Q: An arginine on a strand of the target, a DUF3127 domain-containing protein from Elizabethkingia, meets two loops of a nanobody. What does the site around it want?

Target: MELRGILLNKSEVKTFESGFSIQEFYLDCKRFNPNTGEPIENVLKFQTSRSVVLDTLSGLSKGQNVIVSFNPQGRVYDKKDGTGKGHAQNLDAWKIEIIQNNNTSGDHVGIDEDPDLPF

Starting nanobody: QVKLEESGGGLVQAGGSLRLSCAASERLFDNYLMAWFRQAPGAEREFVAVIRWDDGGTYYADSVKGRFTISRDNAKVTVYLQMNNLKREDTAVYFCAVNIFVTGFEDDEYYQYWGQGTQVTVSS

Predicted structure:
Amino acid sequence: MELRGILLNKSEVKTFESGFSIQEFYLDCKRFNPNTGEPIENVLKFQTSRSVVLDTLSGLSKGQNVIVSFNPQGRVYDKKDGTGKGHAQNLDAWKIEIIQNNNTSGDHVGIDEDPDLPF
Amino acid sequence: QVKLEESGGGLVQAGGSLRLSCAASERLFDNYLMAWFRQAPGAEREFVAVIRWDDGGTYYADSVKGRFTISRDNAKVTVYLQMNNLKREDTAVYFCAVNIFVTGFEDDEYYQYWGQGTQVTVSS
């Protein structure tokens, strides 16, 4: 699956003793209501352990426009307290393409408020 | 449904050692994380250590690095936390947890299965 978004933030790279590395990042994937022009909020968290994506992220700055290729992963599980079902999901990024900003993408970022993110 | 049972908590003097165990009721998949969290009275639950079931790779909170060691026994589906050079600030209820993804591994909101906890009390 592919989505276009603007990088809001990225975590530190977390490296396990074995050398396994993971990084998380938030994209602003907002869309606009075609009738009113109002933004439709869509802030998505991605994760990756792919070396090629980690390398791309290392050079990526907040406000840059990207195309992320990813696999959604989800599971239903039985809640510990027996009250029913829970659901867990993540977005696993395997490719990031930087969109060259020759067409005014930066102007749009300079006006928007940053969302309150966990990192 | 994964059930987790912690054991090995107790009272220990500062500078002492303690070993916690957490047994899972069923086989874990390779992509699962098994972690320890702790909660002191009046505090939020905080990350301690995690092990990847796939490669046995570990990651530690800065506050315990060099003092605590997380390890596993695949055959028993059991995780251990060896706690050395214990300090009064290590006094907490210690929880074992499983995250079925890698994302959010330091955030307790991303863990789906939890043990009931075992008390560790470090006295001076």

A: All structures and outcomes here are computed, with no experiment behind them. Numbering is sequential along each chain, without an antibody scheme, and every swap is in the nanobody.

Q: Gly57 in CDR2 grazes target Phe16 and Ser18. Would you keep Gly57→Ser or drop it?

A: Drop it; predicted binding suffers. Serine contacts Phe16 and hydrogen-bonds to Ser18, but binder Asp55 loses its own bond to Ser18, possibly a poor trade.

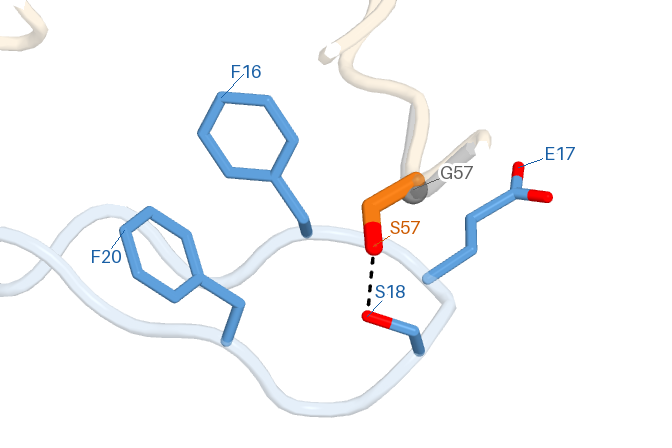
Gly57→Ser beside target Phe16, Glu17, Ser18 and Phe20, with the old residue gray, the new orange and the target blue. The close-ups each come from a single predicted structure, whose polar contacts are dashed; a bond that most other predictions lack is treated as absent in the text.

Q: Arg52 in CDR2 lies against target Phe16 and Phe20. Does Arg52→Lys strengthen, weaken or preserve binding?

A: Weakens it greatly, by this estimate. The lysine cannot be placed reliably, so contacts offer no explanation, though positive charge alone seems insufficient.

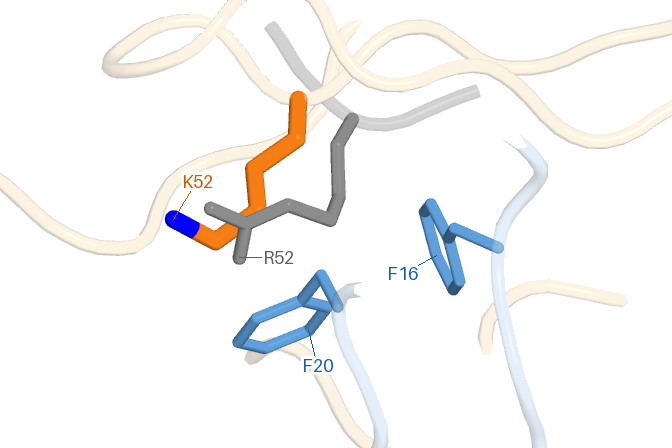
Arg52→Lys beside target Phe16 and Phe20.

Q: Gln112 in CDR3 rests on target Tyr77 and Ala88. How do you rate Gln112→Lys?

A: Harmful, the prediction says. Lysine only brushes target Arg75 and Val76. Binder Tyr32 loses its hydrogen bond to Arg75, and binder Arg45 nears the like-charged target Lys80, suggesting an unfavorable shift in pose.

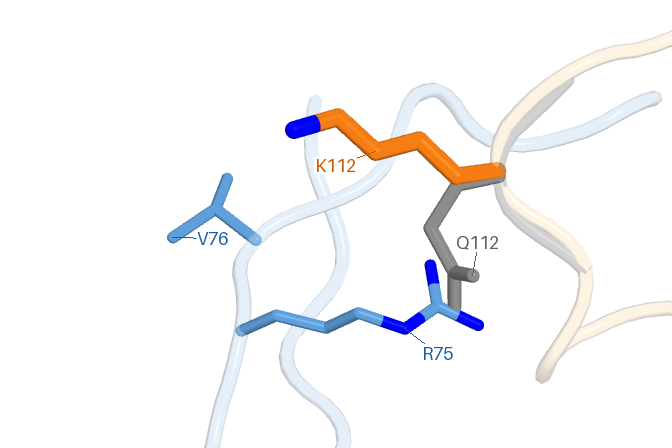
Gln112→Lys near target Arg75 and Val76, with the old binder laid onto the new pose.

Q: Tyr113 in CDR3 leans on target Tyr77. Does Tyr113→Leu strengthen binding?

A: No, modelled binding gets weaker. Leucine's position is uncertain, so the loss of contact between aromatic rings is only a guess at the cause.

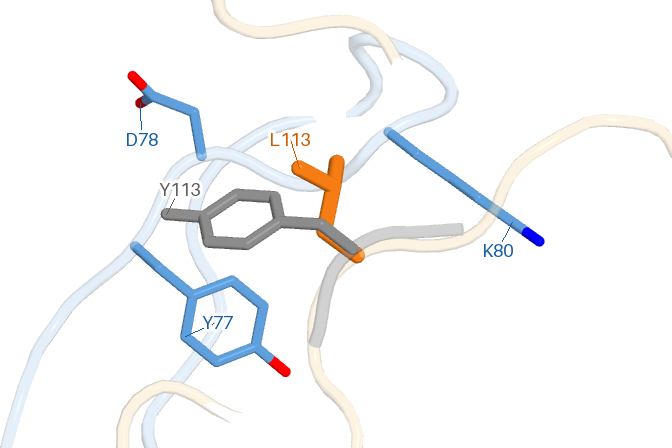
Tyr113→Leu with target Tyr77, Asp78 and Lys80.

Q: Ile100 in CDR3 touches target Arg75 and Ala88. Keep Ile100→Phe or drop it?

A: Keep it; predicted binding improves, making this candidate the current lead. The ring lies against target Arg75 and Tyr77, whose flat groups probably suit an aromatic partner. Binder Tyr32 gives up its hydrogen bond to Arg75.

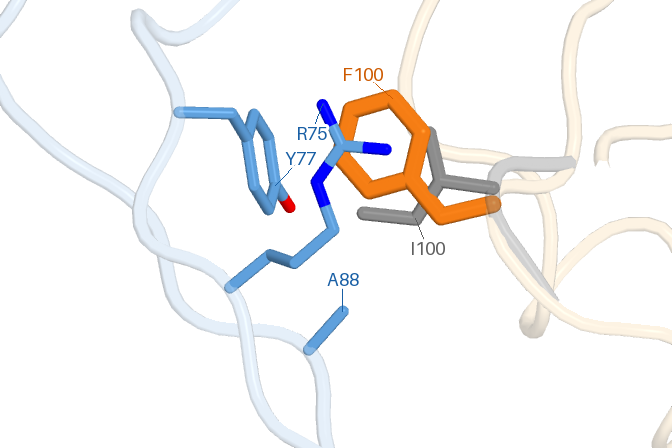
Ile100→Phe with target Arg75, Tyr77 and Ala88.

Q: Tyr32 in CDR1 now has no steady target contact. What is your estimate for Tyr32→Asp?

A: It strengthens computed binding and joins the current lead. Aspartate forms a salt bridge with target Arg75, so the gain plausibly comes from giving an idle position a complementary charge.

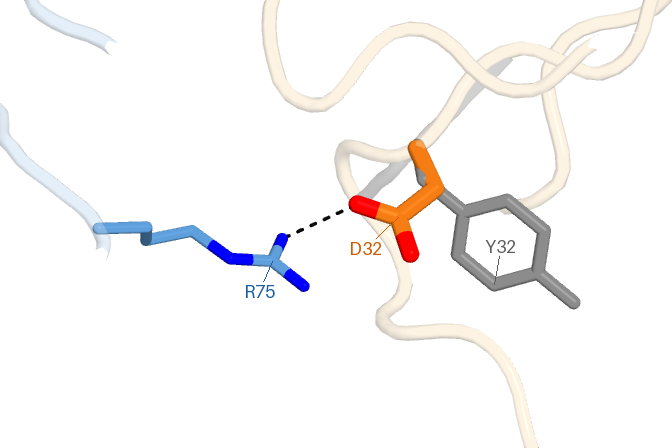
Tyr32→Asp beside target Arg75.

Q: In the current lead, Phe100 contacts target Arg75, Tyr77 and Ala88. Rate the reversal, Phe100→Ile.

A: Harmful to predicted binding. Isoleucine retains Arg75 and Ala88 and adds a backbone hydrogen bond to Arg75, but misses Tyr77. The ring's broader reach appears to matter more.

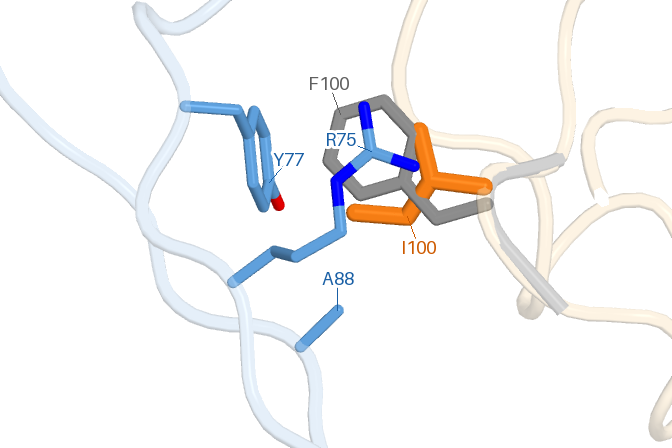
Phe100→Ile with target Arg75, Tyr77 and Ala88.

Q: Phe29 in CDR1 sits against target Arg75. Does Phe29→Tyr strengthen binding?

A: No, expected binding stays about the same, and Phe29 remains. Tyrosine makes the same contact, its hydroxyl apparently adding little.

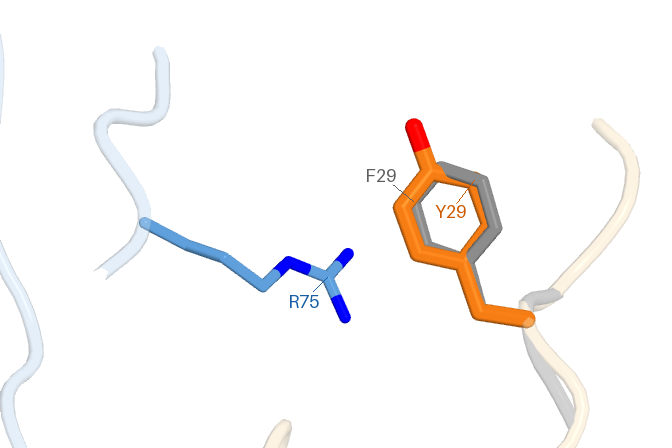
Phe29→Tyr beside target Arg75.

Q: Tyr110 in CDR3 hydrogen-bonds to target Lys45. Would you keep Tyr110→Gln?

A: Either way; predicted binding hardly shifts, and Tyr110 stays. Glutamine scarcely reaches Lys45. Changes elsewhere may cancel out: binder Gly104 loses its backbone bond to target Glu24, for instance, while binder Val102 gains contact with target Phe16.

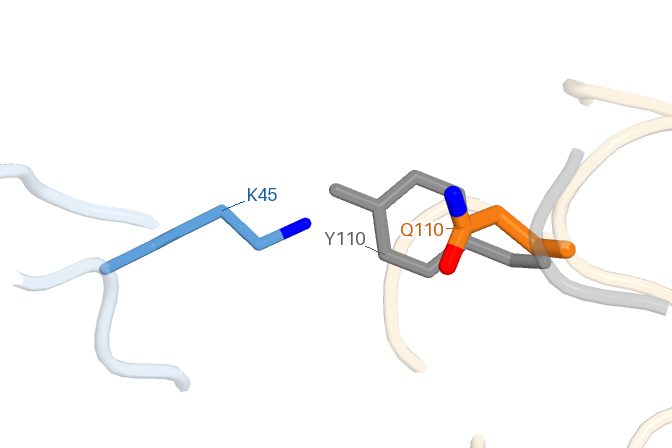
Tyr110→Gln beside target Lys45.

Q: Thr103 in CDR3 hydrogen-bonds to target Glu24 and touches Gln47. Does Thr103→Ser strengthen, weaken or preserve binding?

A: Preserves it, by this estimate, so Thr103 is retained. Serine keeps both contacts and adds hydrogen bonds to target Lys45 and, through its backbone, Gln47. Those bring no evident gain; perhaps the shared hydroxyl already does the useful work.

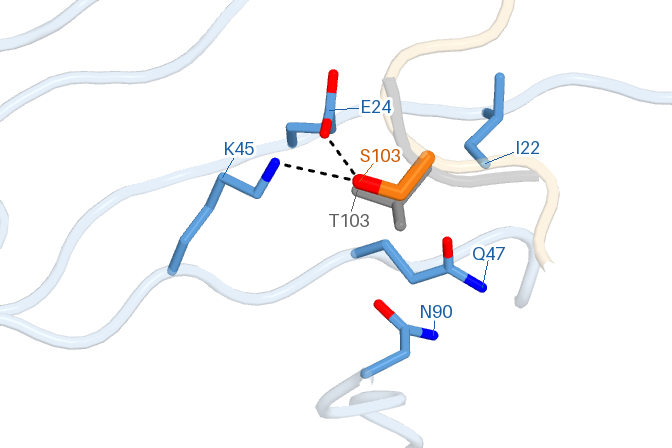
Thr103→Ser among target Ile22, Glu24, Lys45, Gln47 and Asn90.

Q: Gly57 still just skims target Phe16 and Ser18. How does Gly57→His rate?

A: Harmful, as modelled. Histidine contacts target Phe16, Ser18 and Phe20 and bonds to the backbone of Glu17. Yet, as with serine, binder Asp55 loses its bond to Ser18, suggesting that a side chain here disturbs a useful loop arrangement.

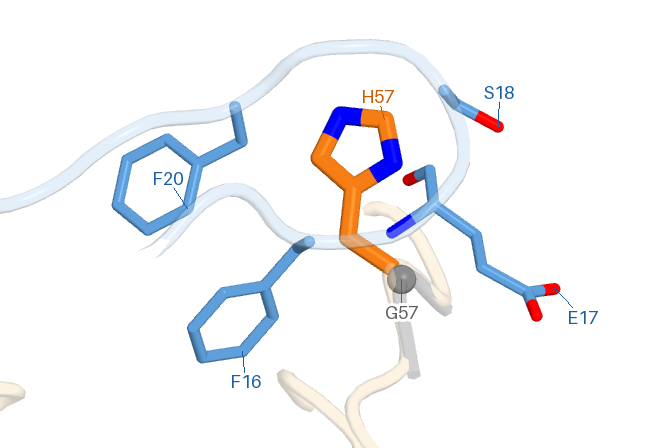
Gly57→His beside target Phe16, Glu17, Ser18 and Phe20.

Q: Phe100 spans target Arg75, Tyr77 and Ala88. Does Phe100→Leu strengthen binding?

A: No, computed binding weakens. Leucine reaches Arg75 and Tyr77, with a backbone bond to Arg75, but loses Ala88. Both branched side chains fall short here, probably for lack of a broad, flat face.

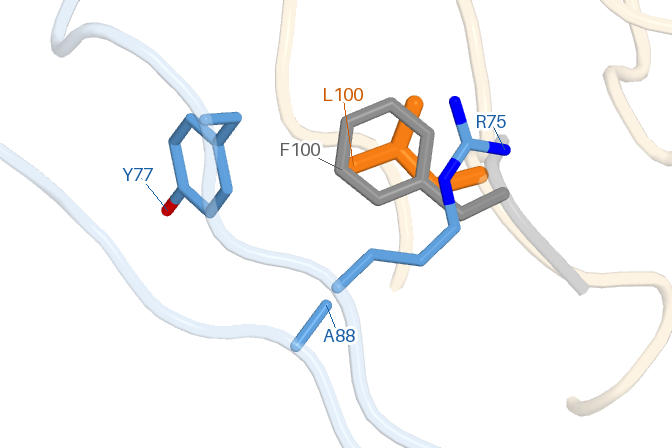
Phe100→Leu with target Arg75, Tyr77 and Ala88.

Q: Gln112 still lies on target Tyr77 and Ala88. Keep or drop Gln112→Asp?

A: Drop it; predicted binding suffers badly. Aspartate holds only Tyr77, and binder Thr103 loses contact with target Gln47. Since lysine also fares poorly, this spot may prefer a neutral side chain of glutamine's length.

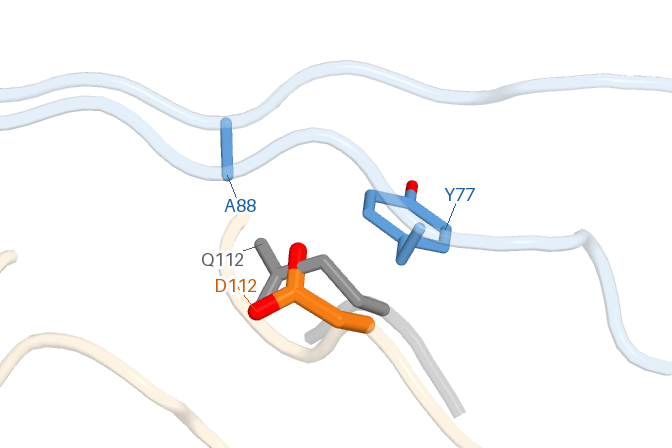
Gln112→Asp beside target Tyr77 and Ala88.

Q: Phe101 in CDR3 covers target Gln73, Gly74, Arg75, Ala88, Gln89 and Asn90. Your best estimate for Phe101→Thr?

A: It weakens modelled binding sharply. That packing disappears, and threonine makes only a backbone hydrogen bond to target Gln47. It is presumably too small to cover these strands.

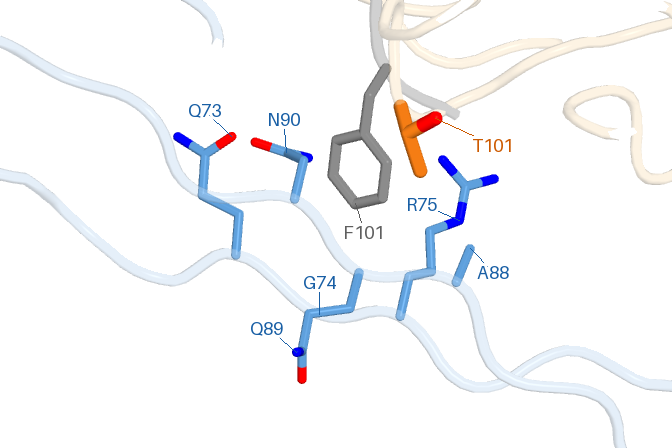
Phe101→Thr with target Gln73 to Arg75 and Ala88 to Asn90.

Q: Val102 in CDR3 nestles against target Phe20 and Ile22. Rate Val102→Pro.

A: Beneficial, the prediction says, and it enters the current lead. Proline keeps both hydrophobic contacts and adds target Gln47. Its ring may also steady the loop in a shape that fits.

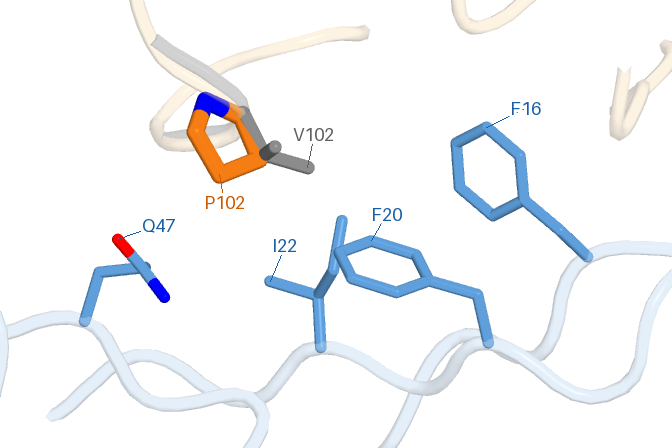
Val102→Pro among target Phe16, Phe20, Ile22 and Gln47.

Q: Next door, Phe101 still covers target Gln73 to Arg75 and Ala88 to Asn90. Does Phe101→Leu strengthen binding?

A: No, predicted binding gets much weaker. Leucine keeps only the second stretch, while binder Phe100 loses target Ala88 and binder Pro102 loses target Phe20. Being hydrophobic seems insufficient without the ring's reach.

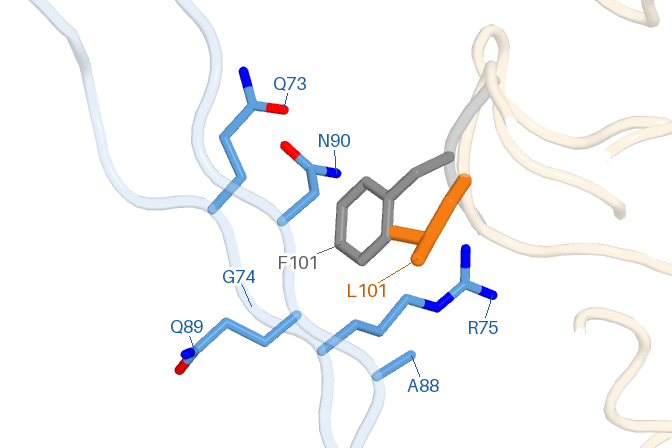
Phe101→Leu with target Gln73 to Arg75 and Ala88 to Asn90.

Q: Which candidate comes out best overall?

A: The one carrying Tyr32→Asp/Ile100→Phe/Val102→Pro. It is predicted to bind far better than the start, with a confidently modelled interface.

Its sequence: QVKLEESGGGLVQAGGSLRLSCAASERLFDNDLMAWFRQAPGAEREFVAVIRWDDGGTYYADSVKGRFTISRDNAKVTVYLQMNNLKREDTAVYFCAVNFFPTGFEDDEYYQYWGQGTQVTVSS

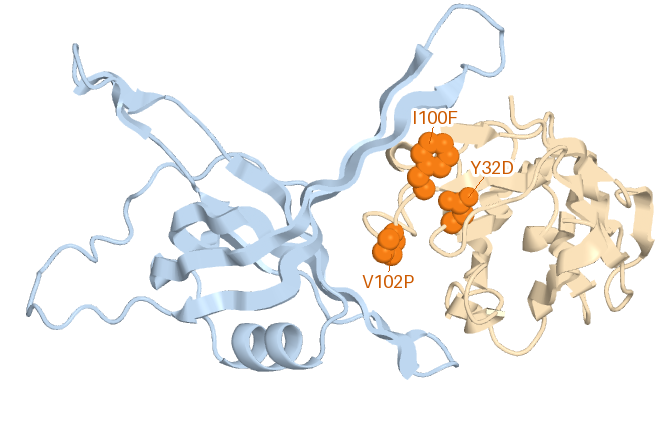
The final complex, target pale blue and binder pale orange, with the side chains that differ from the start as orange spheres.

Q: So what does this target want from a binder?

A: The predictions favor aromatic rings at binder positions 100 and 101, spread over the strands bearing target Arg75 and Ala88, with aspartate at binder position 32 to pair with that arginine. They also favor proline at 102 against target Phe20 and Ile22, arginine at 52 against target Phe16 and Phe20, and glutamine at 112 and tyrosine at 113 beside target Tyr77. Binder positions 29, 103 and 110 each tolerate the one alternative tried.

They disfavor trading the rings at 100, 101 or 113 for smaller side chains, putting lysine at 52, or placing either charge at 112. At 57 they prefer glycine, even though larger residues touch more of the target.